The target is a GyrI-like small molecule binding domain-containing protein from Bacteroidota, and the sequence shown may be one domain of it.

Target sequence: MFTVKKIKAPVHIYFITQYPFPAGISKAWLELESYISERAGIKFYGVFDGQQYLAGCDSPNKLSVSRESLQEYIIPAGTYLAHTIHNWQDKKELIALTFQRMEEEPGCDKDSEDIEFYRSNTELVCLKSMK

The binder is an antibody Fv, its heavy chain marked H: and its light chain L:, each numbered sequentially from its first residue.

Starting design: VH: EVQLVESGGGLIQPGGSLRLSCVVSGFTISSSAMSWIRQAPGKGLEWVSVITFFGYTNYADSVKGRFTISRDSSQNTLYLQMNSLRAEDTAVYYCARLQVHSAAWGQGTLVTVSS VL: DIQMTQSPSPLSASVGDRVTITCQASQDIDGILNWYQQKPGKAPKLLIHDVSYLQAGVPSRFSGSGSGTDFTFTISSLQPEDIATYYCQQLGMITHTFGGGTKVEIK

Every structure and every binding effect described here is computed by a model; none has been measured in a laboratory.

## Trial 1: L:Gly92Lys

The starting design is the first template, the design each mutation is judged against. L:Gly92 lies in the third light-chain loop, CDR-L3, where its backbone hydrogen-bonds to the target's Ser34 and Tyr35. The mutation gives this bare position a long, positively charged side chain.

Predicted affinity decreases, so the template stays as it is. L:Lys92 makes only marginal contact with the target's Glu31 and Tyr35, and the backbone hydrogen bonds are gone. Nearby, H:Val100 loses the target's Ser64, while H:Gln99, L:Ile32 and L:Ile94 pick up small contacts. The likely reason is size: a bulky side chain seems to cost the loop its close backbone approach.

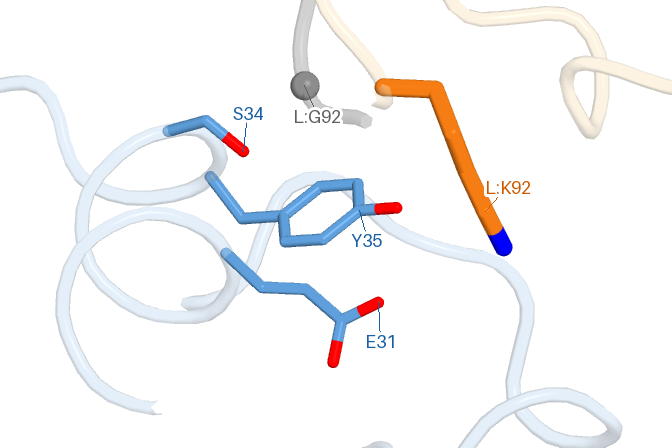
Close-up of L:Gly92Lys with the target's Glu31, Ser34 and Tyr35; the old side chain is gray, the new one orange and the target's residues blue. The close-ups each come from a single predicted structure, whose polar contacts are dashed; the description keeps to bonds found in a majority of the models.

## Trial 2: H:Phe54Gln

H:Phe54 is in CDR-H2. Its ring packs against the target's Trp29, Arg39, Phe44, Trp88 and Tyr118, and its backbone hydrogen-bonds to the target's Glu33. Glutamine is also a sizeable side chain, but polar and without a ring.

Predicted affinity decreases sharply, and the mutation is dropped. The model does not settle on a trustworthy placement for the new complex, so no replacement contacts can be read. A plausible reason is that a polar amide is a poor substitute for an aromatic ring among so many aromatic neighbors.

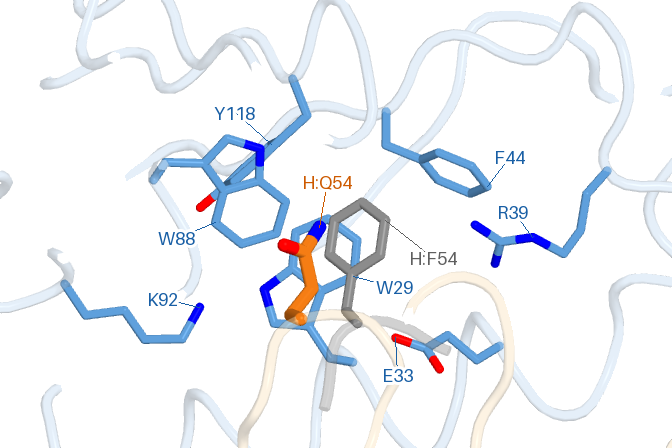
Close-up of H:Phe54Gln with the target's Trp29, Glu33, Arg39, Phe44, Trp88, Lys92 and Tyr118.

## Trial 3: H:Ser31Arg

H:Ser31 sits in CDR-H1, at the edge of the interface, where it only grazes the target's Arg39. The mutation replaces a small hydroxyl side chain with a long, positively charged one.

The result is a large decrease in predicted affinity, and the template is unchanged. Here too the modelled complex is too uncertain for its contacts to be described. Charge offers a likely explanation: an arginine placed close to the target's own arginine should be repelled by it.

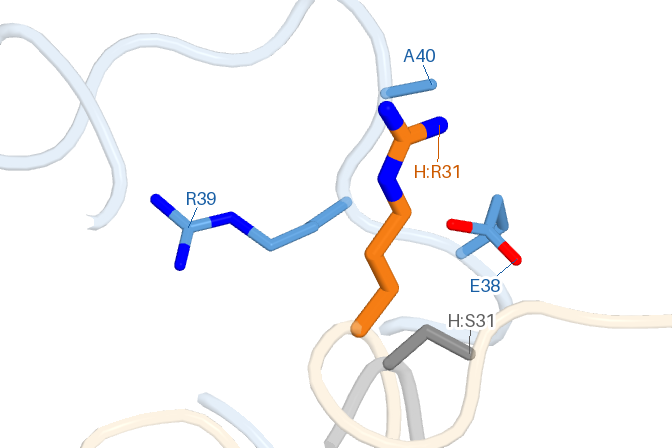
Close-up of H:Ser31Arg with the target's Glu38, Arg39 and Ala40.

## Trial 4: H:Thr52Ser

H:Thr52, in CDR-H2, packs against the target's Leu30 and Glu33 and hydrogen-bonds to Glu33 through its side chain. Serine keeps the hydroxyl but lacks threonine's methyl group.

Predicted affinity increases, and H:Ser52 becomes part of the template. The hydrogen bond to the target's Glu33 remains, while the packing on Leu30 and Glu33 is lost. The hydroxyl therefore appears to be the useful part of this side chain. Why losing the methyl group should help is not explained by the contacts.

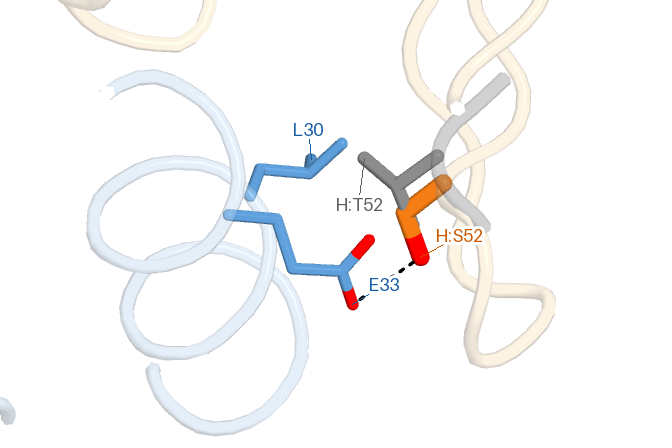
Close-up of H:Thr52Ser with the target's Leu30 and Glu33.

## Trial 5: H:Phe53His

H:Phe53 is the neighbor of H:Phe54 in CDR-H2. Its backbone hydrogen-bonds to the target's Glu33, and its ring packs on Glu33, Arg39 and Phe44. Histidine is still a ring, but a smaller and more polar one.

Predicted affinity falls by a large margin, and H:Phe53 stays. H:His53 keeps the backbone hydrogen bond and even adds one from its side chain to the target's Glu33. What it loses is the packing on Phe44, and H:Phe54 loses its contact with Arg39. The extra hydrogen bond probably does not repay the lost nonpolar contact.

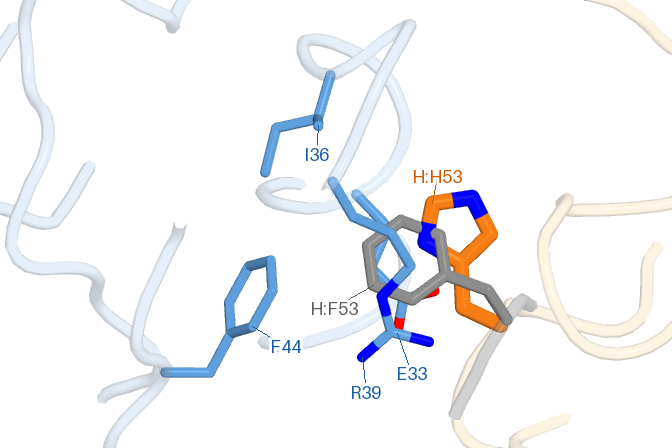
Close-up of H:Phe53His with the target's Glu33, Ile36, Arg39 and Phe44.

## Trial 6: H:Val100His

H:Val100 is in CDR-H3, packed against the target's Tyr35, Ser37 and Ser64. The mutation exchanges a compact, nonpolar side chain for a larger ring that can form hydrogen bonds.

Predicted affinity decreases, leaving the template in place. The new side chain does hydrogen-bond to the backbone of the target's Ser34, and it packs on Ser34, Tyr35 and Ser64, but contact with Ser37 is gone. L:Met93 also gains packing on Glu31. On paper this looks like a fair exchange, so the contacts do not explain the drop; the larger, more polar ring may simply suit this spot less well.

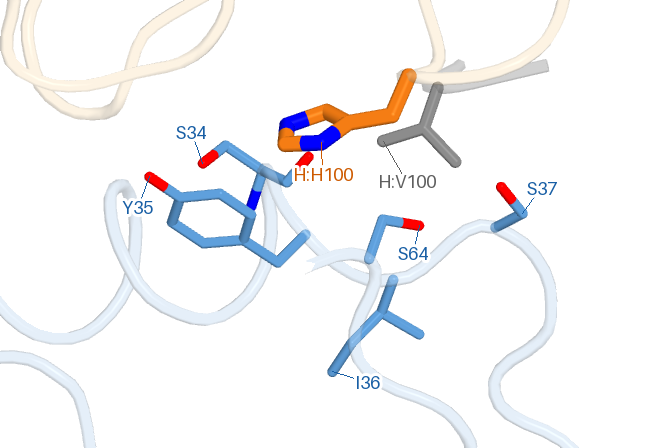
Close-up of H:Val100His with the target's Ser34, Tyr35, Ile36, Ser37 and Ser64.

## Trial 7: L:Gly31Tyr

L:Gly31, in CDR-L1, comes just within reach of the target's Tyr35. Tyrosine brings a large aromatic side chain to a position that had none.

Predicted affinity decreases, and the glycine is kept. L:Tyr31 finds no lasting contact with the target, although H:Val50 and H:Ser52 now pack on the target's Leu30. The added bulk seems to earn nothing locally, which may be why it does not help.

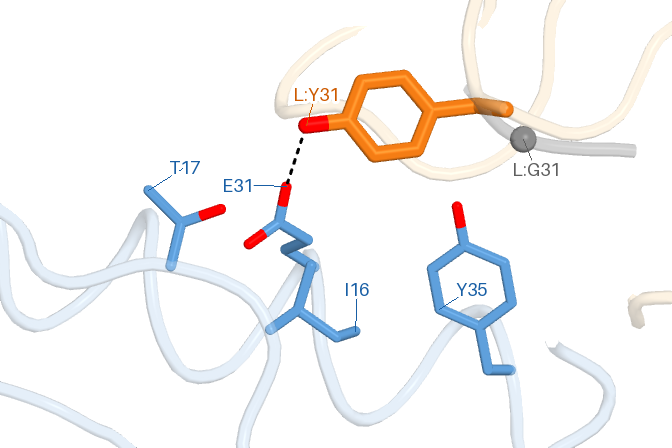
Close-up of L:Gly31Tyr with the target's Ile16, Thr17, Glu31 and Tyr35.

## Trial 8: H:Gln99Thr

H:Gln99, in CDR-H3, uses its side chain to hydrogen-bond to the backbone of the target's Ser37. Threonine is shorter and has a hydroxyl in place of the amide.

Predicted affinity is essentially unchanged, so the mutation is not carried forward. H:Thr99 packs on the target's Ser37 without the hydrogen bond, while the neighboring H:His101 forms one to the same residue. That substitution of one hydrogen bond for another may account for the even result.

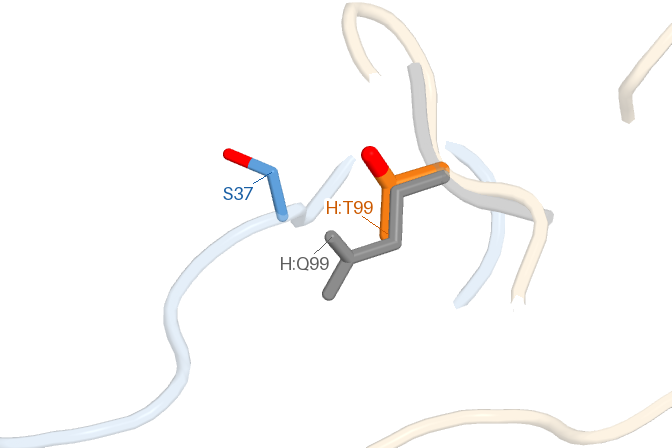
Close-up of H:Gln99Thr with the target's Ser37.

## Trial 9: H:Val50Thr/H:Phe53Trp/L:Asp30Trp

Three mutations arrive together. H:Val50, in CDR-H2, lightly touches the target's Leu30. H:Phe53 makes its backbone hydrogen bond to Glu33 and packs on Glu33, Arg39 and Phe44. L:Asp30, in CDR-L1, hydrogen-bonds through its backbone to Tyr35.

Predicted affinity decreases sharply, and all three are dropped. H:Thr50 touches Leu30 as lightly as before, and H:Trp53 reaches the same target residues as the phenylalanine did. L:Trp30, however, packs on the target's Ile16 and loses the hydrogen bond to Tyr35. Elsewhere, H:Ser52 gains Leu30 and H:Phe54 loses Arg39. The light-chain change is the most visible, but the trial cannot say which mutation is responsible.

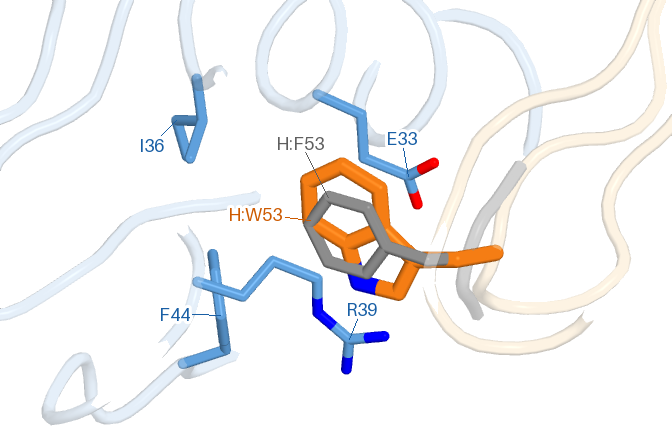
Close-up of H:Phe53Trp, one of the three mutations, with the target's Glu33, Ile36, Arg39 and Phe44.

## Trial 10: H:Ser30Asp

H:Ser30, in CDR-H1, meets the target through its backbone, which hydrogen-bonds to Arg39. Aspartate adds a negative charge to the side chain.

Predicted affinity stays about the same, and the template keeps its serine. The backbone hydrogen bond to the target's Arg39 is intact, and the new side chain adds no contact of its own. Since the backbone does the work here, the side chain probably matters little.

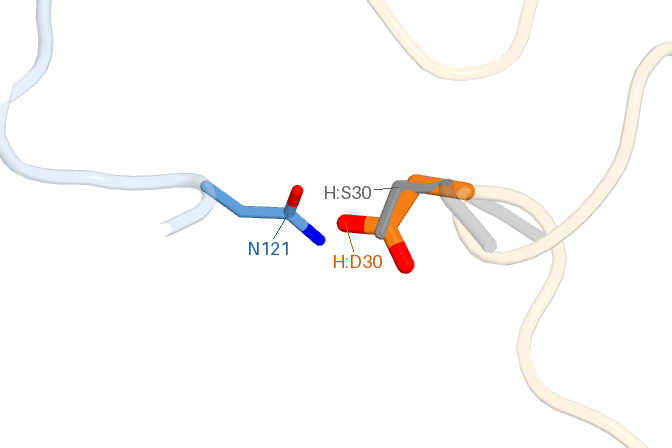
Close-up of H:Ser30Asp with the target's Asn121.

## Trial 11: L:Gly31Asp

This trial returns to L:Gly31 in CDR-L1, with its slight touch on the target's Tyr35. This time the new side chain is small and negatively charged.

Predicted affinity decreases, and the glycine remains. L:Asp31 has no lasting contact with the target. Both a large aromatic and a small charged residue have now lowered the prediction here, so any side chain may be unwelcome, though the contacts do not show why.

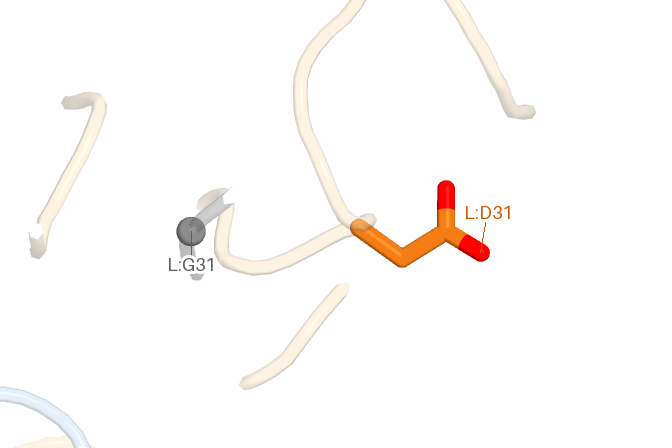
Close-up of L:Gly31Asp, with the old binder laid onto the new pose; no target residue is close enough to be drawn.

## Trial 12: H:Ser31Asp/H:Gln99Thr/H:His101Asp

Three heavy-chain mutations are combined. H:Ser31, in CDR-H1, grazes the target's Arg39. In CDR-H3, H:Gln99 hydrogen-bonds through its side chain to the backbone of Ser37, and H:His101 lightly touches Ser37 and Ser64.

Predicted affinity increases, and all three enter the template. H:Asp31 now packs on the target's Arg39 and hydrogen-bonds to Asn121, while H:Thr99 and H:Asp101 only brush Ser37. Opposite charges make H:Asp31 beside Arg39 a likely contributor. H:Gln99Thr made no difference alone, but the shares of the other two mutations remain unseparated.

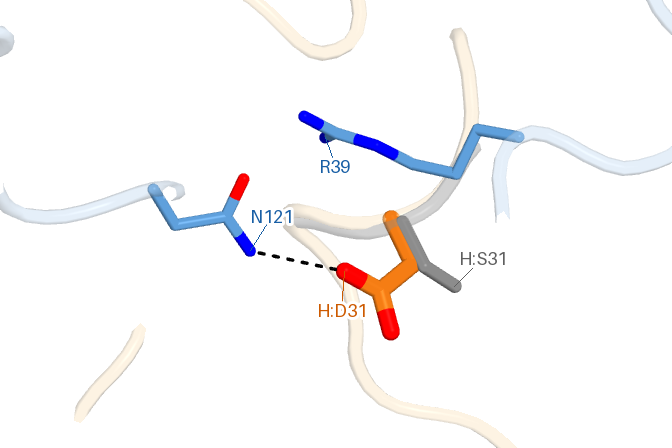
Close-up of H:Ser31Asp, one of the three mutations, with the target's Arg39 and Asn121.

## Trial 13: H:Tyr56Gln

H:Tyr56, in CDR-H2, packs its ring against the target's Ile25, Ser26, Trp29 and Lys92. Glutamine can hydrogen-bond but has no ring.

The prediction is a large decrease in affinity, and the tyrosine stays. H:Gln56 hydrogen-bonds to the target's Ser26 and packs on Ser26, Trp29 and Leu30, but Ile25 and Lys92 are lost. H:Ser30 also loses its backbone hydrogen bond to Arg39. The missing aromatic surface is probably what one new hydrogen bond cannot replace.

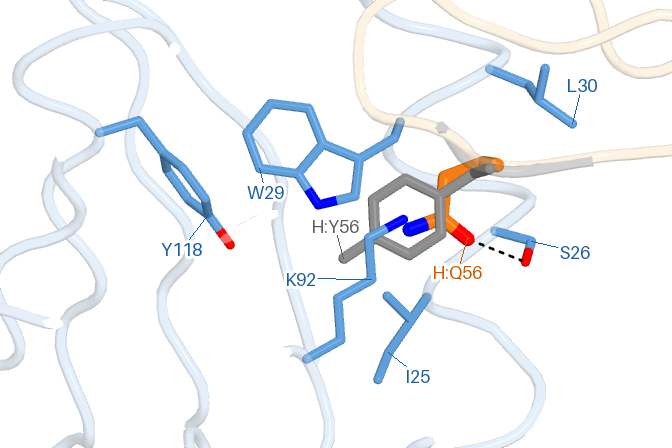
Close-up of H:Tyr56Gln with the target's Ile25, Ser26, Trp29, Leu30, Lys92 and Tyr118.

## Trial 14: H:Ser32Ala/H:Val100His/L:Met93Asp

H:Ser32, in CDR-H1, has no lasting contact with the target. H:Val100 packs on Tyr35, Ser37 and Ser64, and L:Met93, in CDR-L3, just touches Ser34.

Predicted affinity decreases, and the template is unchanged. H:Ala32 is as uninvolved as the serine was, H:His100 keeps Tyr35 and Ser64 but not Ser37, and L:Asp93 only skims the target's Lys27. L:Ile32 gains packing on Tyr35. H:Val100His also lowered the prediction alone on an earlier template, so it may contribute here; the other two are not isolated.

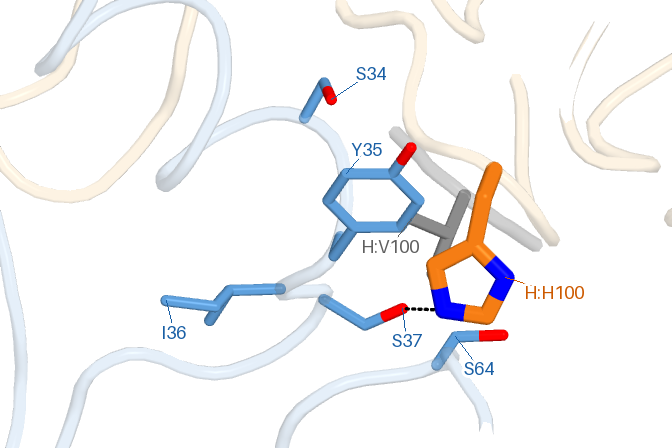
Close-up of H:Val100His, one of the three mutations, with the target's Ser34, Tyr35, Ile36, Ser37 and Ser64.

## Trial 15: L:Ile94Tyr

L:Ile94, in CDR-L3, packs on the target's Tyr19 and Lys27. Tyrosine is larger and aromatic, with a hydroxyl at its tip.

Predicted affinity increases, and L:Tyr94 joins the template. Surprisingly, the new side chain itself gives up Tyr19 and Lys27 and barely reaches Leu30. Its neighbors gain instead: L:Ile32 packs on the target's Tyr35 and L:Met93 on Glu31. The benefit may be indirect, but similar gains also appeared in trials that went down, so the contacts leave it largely unexplained.

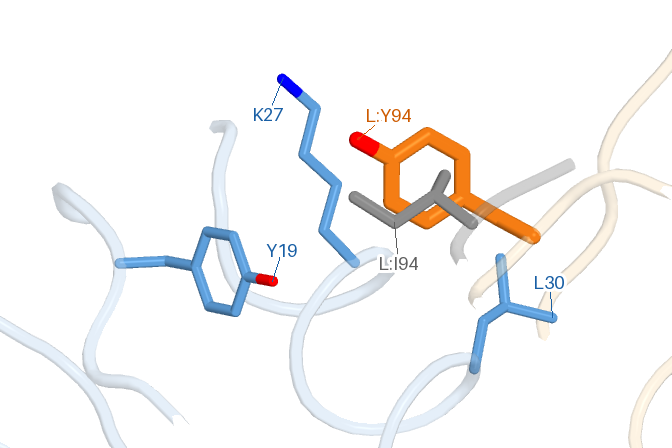
Close-up of L:Ile94Tyr with the target's Tyr19, Lys27 and Leu30.

## Trial 16: L:Met93Leu

L:Met93, in CDR-L3, now packs on the target's Glu31. Leucine is also nonpolar, but shorter and branched.

Predicted affinity decreases, and the methionine is kept. L:Leu93 touches Glu31 and Ser34 only faintly. H:Tyr56 loses Leu30 and H:Asp101 loses a hydrogen bond to Ser37, while H:Ser52 gains Leu30. Because both side chains are nonpolar, methionine's greater length is the likelier difference.

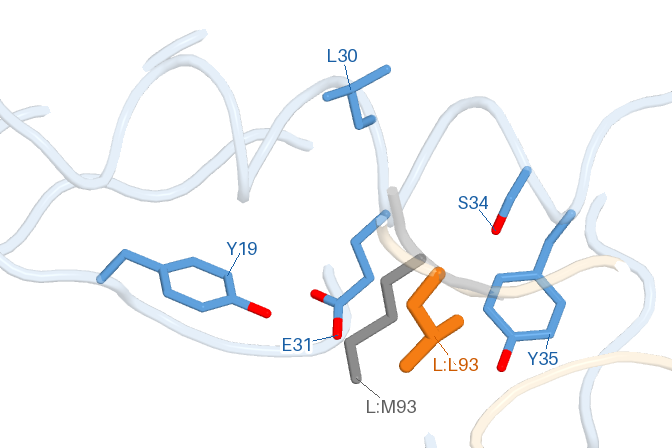
Close-up of L:Met93Leu with the target's Tyr19, Leu30, Glu31, Ser34 and Tyr35.

## The final design

The best design is the template left by Trial 15, carrying H:Ser31Asp, H:Thr52Ser, H:Gln99Thr, H:His101Asp and L:Ile94Tyr. Its predicted affinity is far higher than that of the starting design.

Final design: VH: EVQLVESGGGLIQPGGSLRLSCVVSGFTISDSAMSWIRQAPGKGLEWVSVISFFGYTNYADSVKGRFTISRDSSQNTLYLQMNSLRAEDTAVYYCARLTVDSAAWGQGTLVTVSS VL: DIQMTQSPSPLSASVGDRVTITCQASQDIDGILNWYQQKPGKAPKLLIHDVSYLQAGVPSRFSGSGSGTDFTFTISSLQPEDIATYYCQQLGMYTHTFGGGTKVEIK

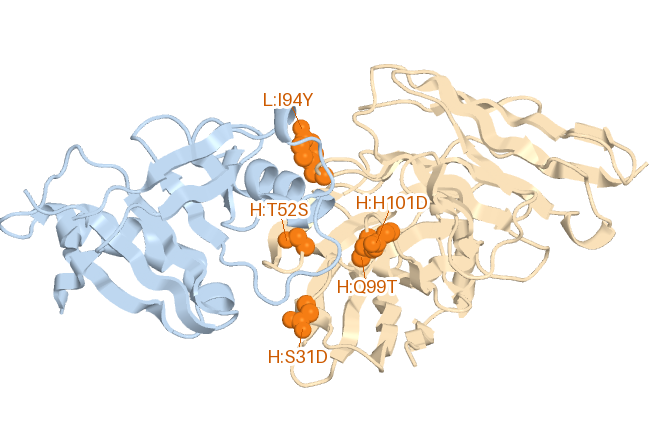
The whole final complex, with the target pale blue, the binder pale orange and the side chains that differ from the start shown as orange spheres.

## What this target wants from a binder

The predictions favor an aromatic CDR-H2 at the center. H:Phe54 sits among the target's Trp29, Phe44, Trp88 and Tyr118, H:Phe53 covers Arg39 and Phe44, and H:Tyr56 covers Ile25, Trp29 and Lys92. Polar replacements at each were predicted to be very costly, even where they gained a hydrogen bond. Tryptophan at H:53 was tried only in company, so it remains open. Between these rings and the CDR-H1 loop, H:52 favors a small hydroxyl side chain facing the target's Glu33.

Near the target's Arg39, the predictions favor a negative charge at H:31 and disfavor a positive one, though the aspartate was tested only alongside other mutations. H:30 works through its backbone and tolerates a change of side chain, as does H:99. At H:100, compact, nonpolar valine is favored over histidine.

On the light chain, glycine is favored at L:31 and L:92, and the latter's backbone meets the target in the starting design. Methionine is favored over leucine at L:93, and tyrosine over isoleucine at L:94, for reasons the contacts do not settle. Above all, the predictions advise against trading aromatic surface for polar groups, adding positive charge beside Arg39, or putting side chains on the light-chain glycines.